Student: Which surface does this 84-residue minibinder cover on V-type ATP synthase subunit F from a Methanoregulaceae archaeon?

Target: MKIAVIGNERMVWGFSLAGLKEGMITDSAHEAADAISRWVRDPGIGIILISLPLADTIRPYLTRVRLERRLYPLILELGETGGISGVSSRVEEELLRMVGMTTGESG

Starting binder: PSEEELKEFAKIRAELFERLEELLELIAEAKEKGDEEGAKKLIKLTEKMKEEVRKLREKYPEFAPAFNAILIIAEALKEALREQ

Co-folded model of the target and the binder:
Amino acid sequence: MKIAVIGNERMVWGFSLAGLKEGMITDSAHEAADAISRWVRDPGIGIILISLPLADTIRPYLTRVRLERRLYPLILELGETGGISGVSSRVEEELLRMVGMTTGESG
Amino acid sequence: PSEEELKEFAKIRAELFERLEELLELIAEAKEKGDEEGAKKLIKLTEKMKEEVRKLREKYPEFAPAFNAILIIAEALKEALREQ
């Protein structure tokens, strides 16, 4: 099973360093709801990590999804950066470049 | 970090993440079957993995952000067990 993450750049980038490959950087409620809708239908996705600010923008939708789903995927809400005391360091940027992630940021 | 250090870290990271994904699958199976004792054992294994990761973080401080992310995912696995 895979783990997906959706939130701001810092959160998604931090989990990408851990090896997580299913991620979306967005602050759009529409994009977040759309991505979660796709992931909940994907039997390969076991956990979705979402930032609390983003989750708040789609709270009615998340409530409905949880009522319809018993076990998978588990939707976990994390603080704004997912609790990562991440800093944009050159080491993090080099690791992302080496594994094929872009370093282009619009922050 | 040197290219050698980055390659070694990438190998360690991949092994740790594979273990996280294996733990997720086992935890999901235990919950699906209602196996509370199995789930408790998996929580303990997850805690032991977190201890291993903290030691690796001390050994490789230049890669701490990646180890911190792994620790957060491991904690998320434990919270997944408690939300049901």

Tutor: A mostly hydrophobic one. Binder helix 1 runs from target L95 and M98 past A18 to M1, while helix 3 covers target F15 and strand residues including I47, L74 and L78. All structures and outcomes here are computed, not measured.

Student: For the first round, tell me what A69N with A80L does to affinity.

Tutor: Raises it greatly, by prediction, making this the current lead. In helix 3, N69 only grazes target F15, T81 and G83, where alanine rested against F15. L80 reaches target L71 instead of L74, and binder E21 gains a hydrogen bond to the target's I3 backbone. Neither substitution can be credited alone.

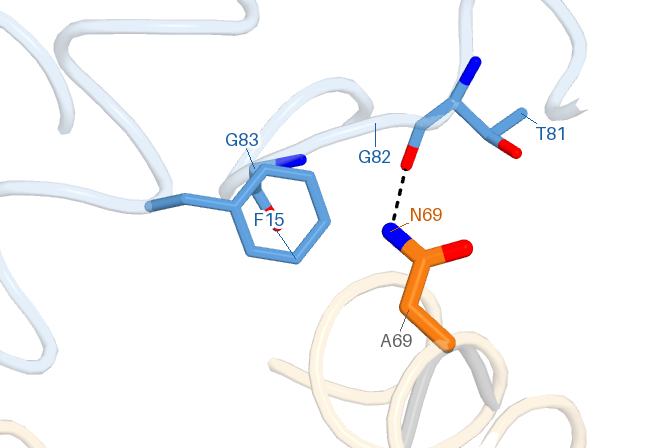
A69N near target F15, T81 and G83, with the old side chain gray, the new one orange and target residues blue. In every panel, a dashed line is a polar contact in that particular model; the description keeps to bonds found in a majority of the models.

Student: Would you keep or drop F17M, L24V and A30V?

Tutor: Drop them; predicted binding suffers badly. In helix 1, M17 touches target G19 and L20 but loses the ring's contacts with F15 and A18. V24 retains leucine's partners and adds target I3, while position 30 stays off the interface. The binder shifts and loses hydrogen bonds to the target backbone, which may contribute.

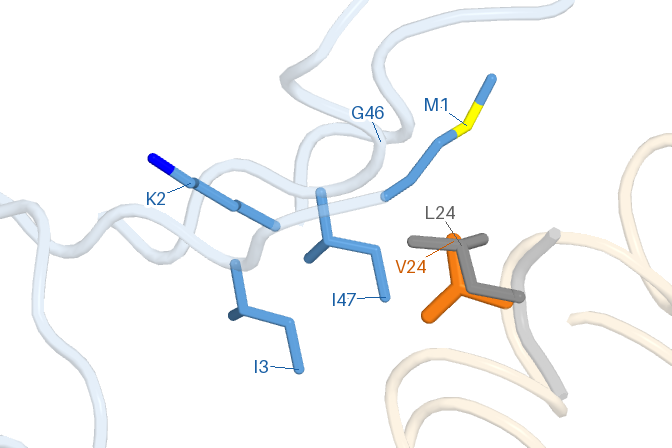
L24V beside target M1, I3, G46 and I47.

Student: How do R13Q and L24G change affinity?

Tutor: They probably lower it sharply, the predictions say. Q13 keeps target A18 but loses arginine's hydrogen bonds to the G14 and G83 backbones. Glycine removes the side chain that lay against target M1, G46 and I47, and may also loosen helix 1.

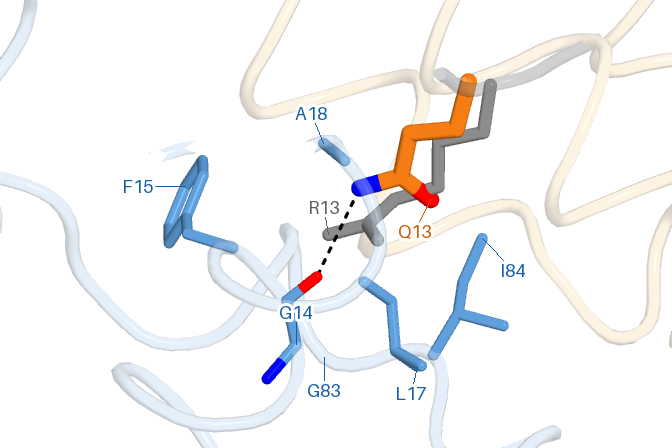
R13Q near target G14, A18 and G83.

Student: Tell me what A28V with E62L does.

Tutor: It raises predicted affinity greatly and becomes the current lead. V28 adds target Y72 to alanine's contact with M1, while loop residue 62 now brushes target V91 and L95 rather than V87. Extra nonpolar surface plausibly suits both patches, though the binder also repositions.

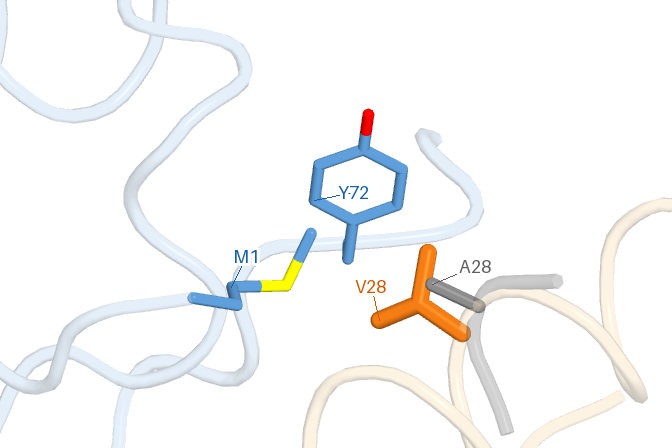
A28V beside target M1 and Y72.

Student: Would you keep F17L, F63E and L80I?

Tutor: No; predicted binding is far worse, and no reliable placement emerges. In the current lead, F17 covers target A18, G19 and L20, F63 meets target L95, and L80 meets target L74. A charge beside L95 could be costly, but that is inference.

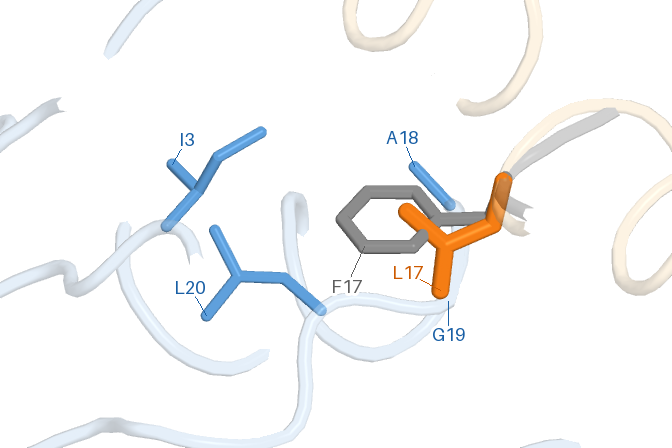
F17L overlaid on the earlier pose, near target A18, G19 and L20.

Student: How do P61E and A76R change affinity?

Tutor: They are expected to lower it steeply. Loop position 61 has no lasting contact either way. A76 skims target I47, L74 and L76, whereas arginine presses on L76 and the binder moves. A long, charged side chain probably suits this greasy patch poorly.

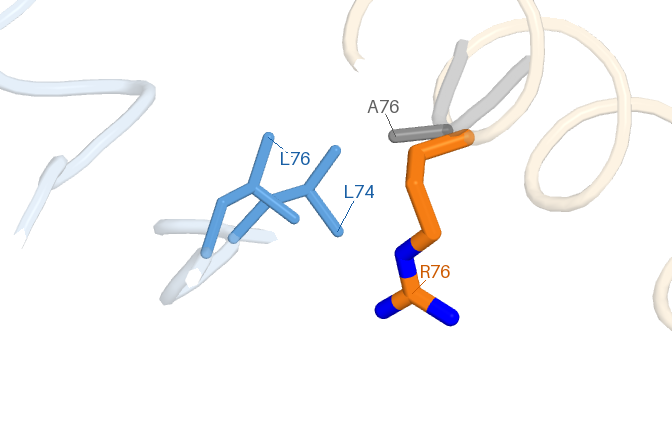
A76R beside target L74 and L76.

Student: Tell me what F63L, N69T and E79D do to affinity.

Tutor: They lower it greatly in the model. L63 loses target L95, and the shorter D79 loses target L74. T69 still touches target F15 but lacks the hydrogen bond that N69 makes to the target's G14 backbone in the current lead. Reduced reach may be the common problem.

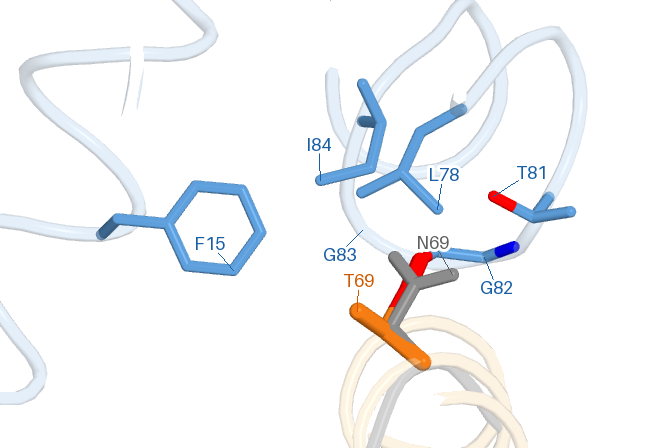
N69T near target F15, L78 and G83.

Student: Keep or drop V28Y with A66W?

Tutor: Drop it; computed binding suffers heavily. Y28 keeps target M1 and Y72 and adds a hydrogen bond to the G46 backbone. In helix 3, W66 trades target L17 for G14 and A18. The binder shifts and other contacts rearrange, so the added bulk may disturb the overall fit.

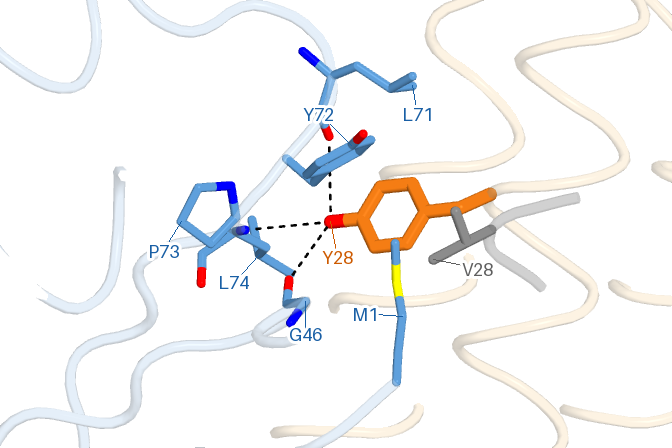
V28Y beside target M1, G46 and Y72.

Student: How do F17L and P65I change affinity?

Tutor: They probably lower it, going by the prediction. L17 holds target G19 and L20 but loses A18. I65 adds target G86 and E92 to proline's contact with V87. That gain may not repay the loss of the aromatic ring or of proline's rigidity.

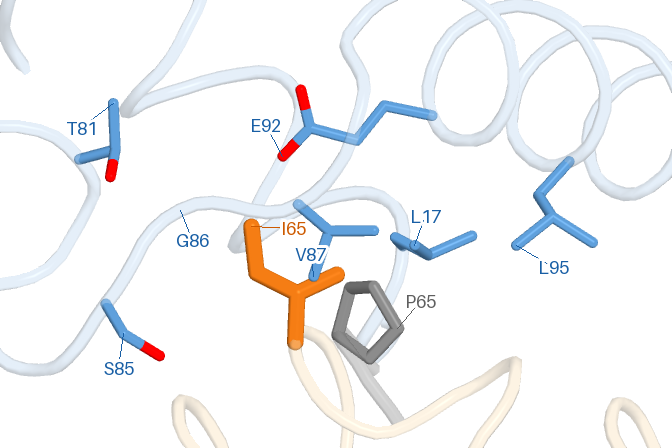
P65I near target G86, V87 and E92.

Student: Tell me what V28F with N69V does.

Tutor: It lowers predicted affinity sharply, leaving the binder's position uncertain. Valine's side chain cannot replace N69's hydrogen bond to target G14, and phenylalanine may crowd target M1 and Y72, where V28 fits.

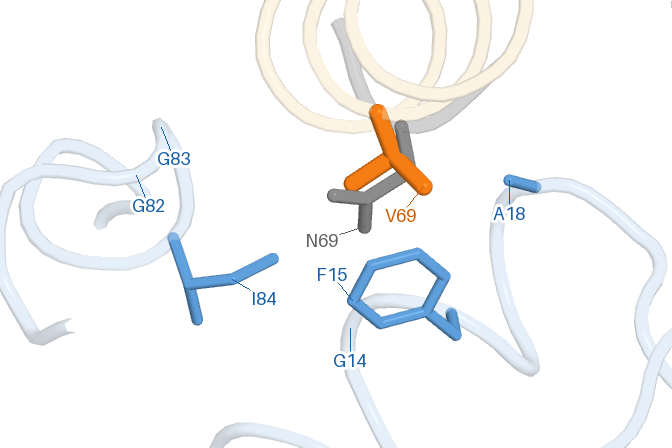
N69V near target G14, F15 and G83.

Student: Would you keep F17T, L24F and N69A?

Tutor: No; modelled binding is far weaker, with no trustworthy arrangement to inspect. Presumably T17 covers less of target A18 through L20, F24 overfills leucine's place by target I3 and I47, and A69 gives up the bond to target G14.

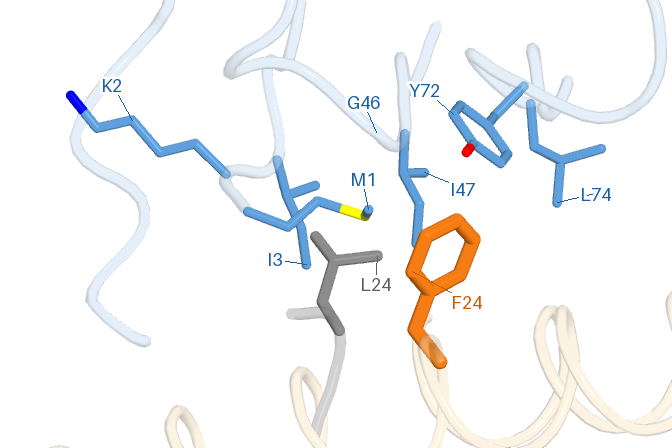
L24F among target M1, I3, G46 and I47.

Student: How do F17V and E21A change affinity?

Tutor: A large drop is predicted, and the new contacts are unresolved. Alanine cannot keep E21's salt bridge to target K2. Valine offers less surface than F17 for covering target A18 through L20, and is less suited to a helix.

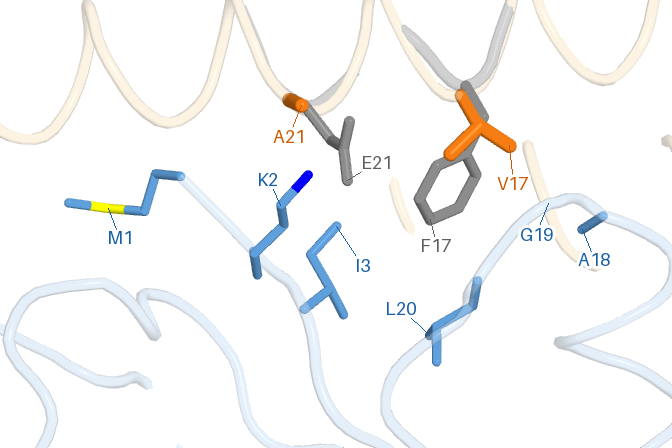
F17V and E21A overlaid on the earlier pose, near target K2, A18 and L20.

Student: Tell me what L6A, L56Y and E79V do to affinity.

Tutor: They raise it, by prediction, and this becomes the current lead. A6 still touches target M98, V79 still touches target L74, and position 56 in helix 2 remains off the interface. Binder P1 now meets target L95 and M98, and binder F9 gains target V99. Perhaps alanine lets that end settle closer, and valine suits a leucine neighbour better than glutamate does, but their effects cannot be separated.

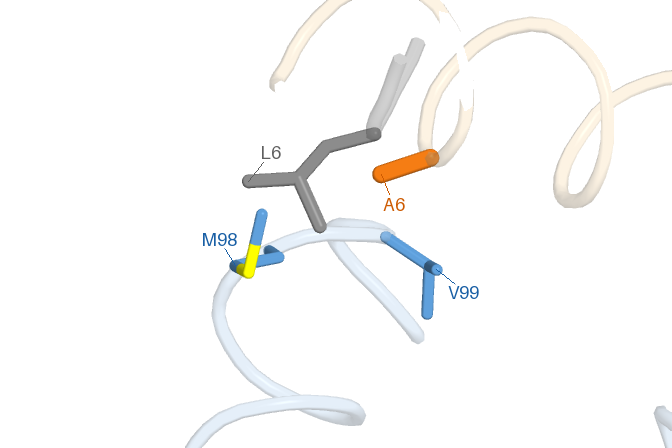
L6A beside target M98 and V99.

Student: Keep or drop F9K with F17N?

Tutor: Drop it; expected binding falls steeply, and no dependable complex appears. F9 lies against target L17 and V99, and F17 against target I3 and A18 through L20. Polar replacements would likely cover these nonpolar surfaces poorly.

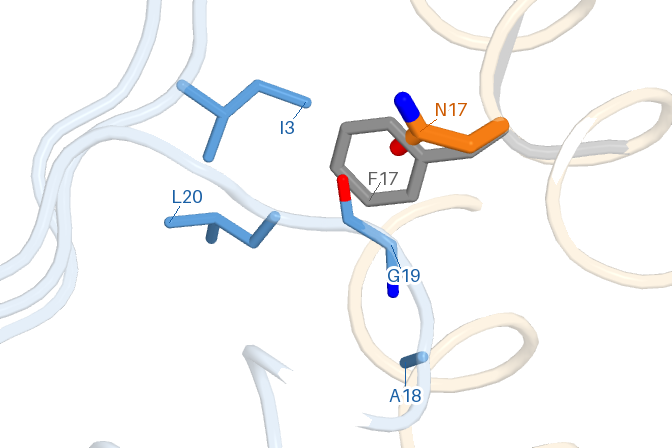
F17N overlaid on the earlier pose, near target I3, A18 and L20.

Student: How do S2Y, E21L and A76L change affinity?

Tutor: They probably lower it greatly, according to a prediction that cannot place the binder securely. The original residues make only glancing contacts, which explain little. Leucine at 76 might be too large beside target I47, L74 and L76.

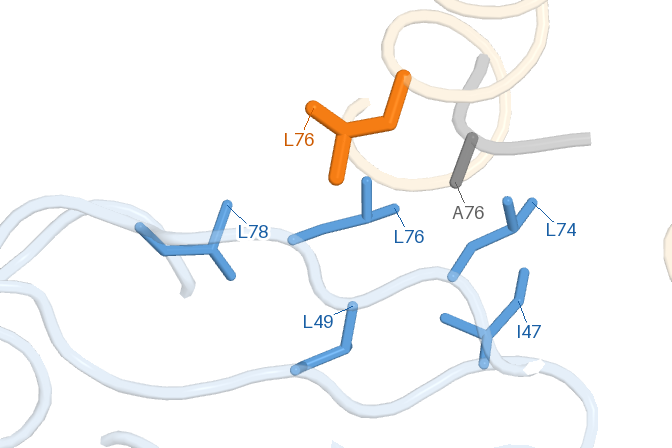
A76L among target I47, L74 and L76.

Student: Tell me what R13K, A66L and N69P do.

Tutor: They lower computed affinity greatly. K13 keeps target A18 but exchanges G19 for L17, and L66 only grazes target L17, where alanine sat snugly. P69 keeps target F15 but loses the bond to G14, and proline may distort helix 3.

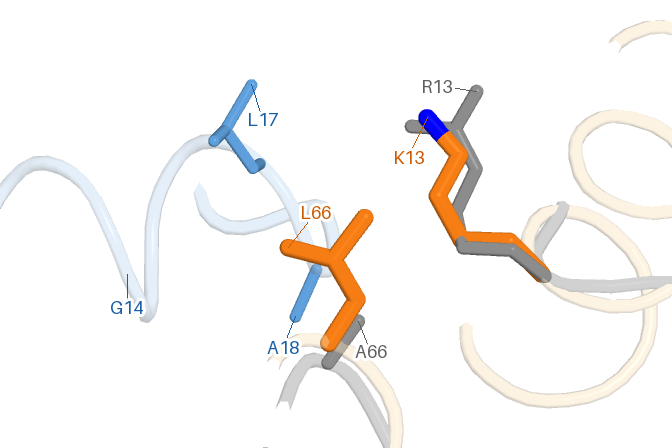
R13K and A66L near target G14, L17 and A18.

Student: Would you keep R13K, F17M and L24A?

Tutor: No; predicted binding suffers severely in this round, with no convincing docked position. The original residues span the target from A18 and G19 to M1 and I47, so trimming all three plausibly undermines helix 1's hold.

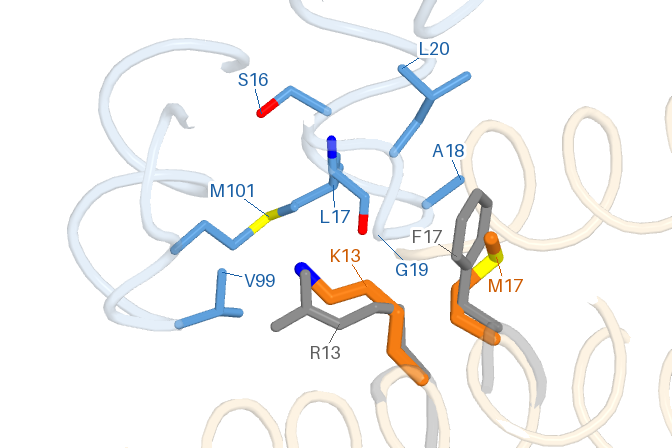
R13K and F17M overlaid on the earlier pose, near target A18, G19 and L20.

Student: Which design comes out best overall?

Tutor: The one carrying L6A, A28V, L56Y, E62L, A69N, E79V and A80L. Its predicted binding is far better than the starting binder's, and its interface is modelled with confidence.

Final binder: PSEEEAKEFAKIRAELFERLEELLELIVEAKEKGDEEGAKKLIKLTEKMKEEVRKYREKYPLFAPAFNNILIIAEALKVLLREQ

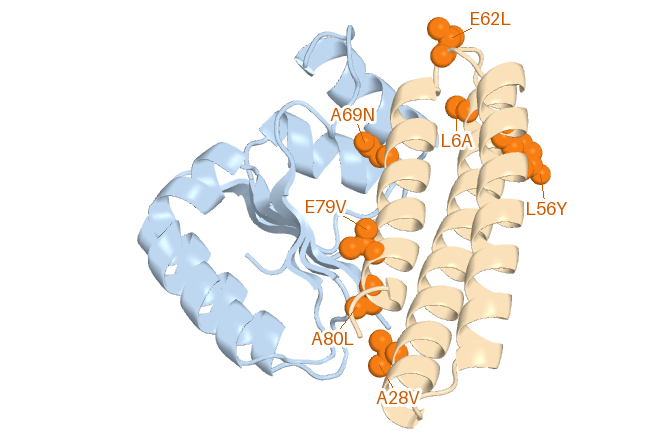
The final complex, with the target pale blue, the binder pale orange and side chains that differ from the start as orange spheres.

Student: So what does this target want from a binder?

Tutor: The predictions favor closely fitted hydrophobic coverage with a few polar anchors, although grouped substitutions leave each preference an inference. On helix 1, they favor aromatic F9 against target L17 and V99, R13 and aromatic F17 over target A18 and G19, and medium-sized aliphatic L24 and V28 around target M1. In the loop, F63 covers target L95 and V99.

On helix 3, they favor N69 bonding to the target's G14 backbone, I72 and I73 against target F15, and nonpolar V79 and L80 against target L74. They disfavor designs that replace binder F17, shorten R13, resize L24, lose N69's hydrogen bond, put a charge at 9 or 63, or add large side chains at 28, 66 or 76.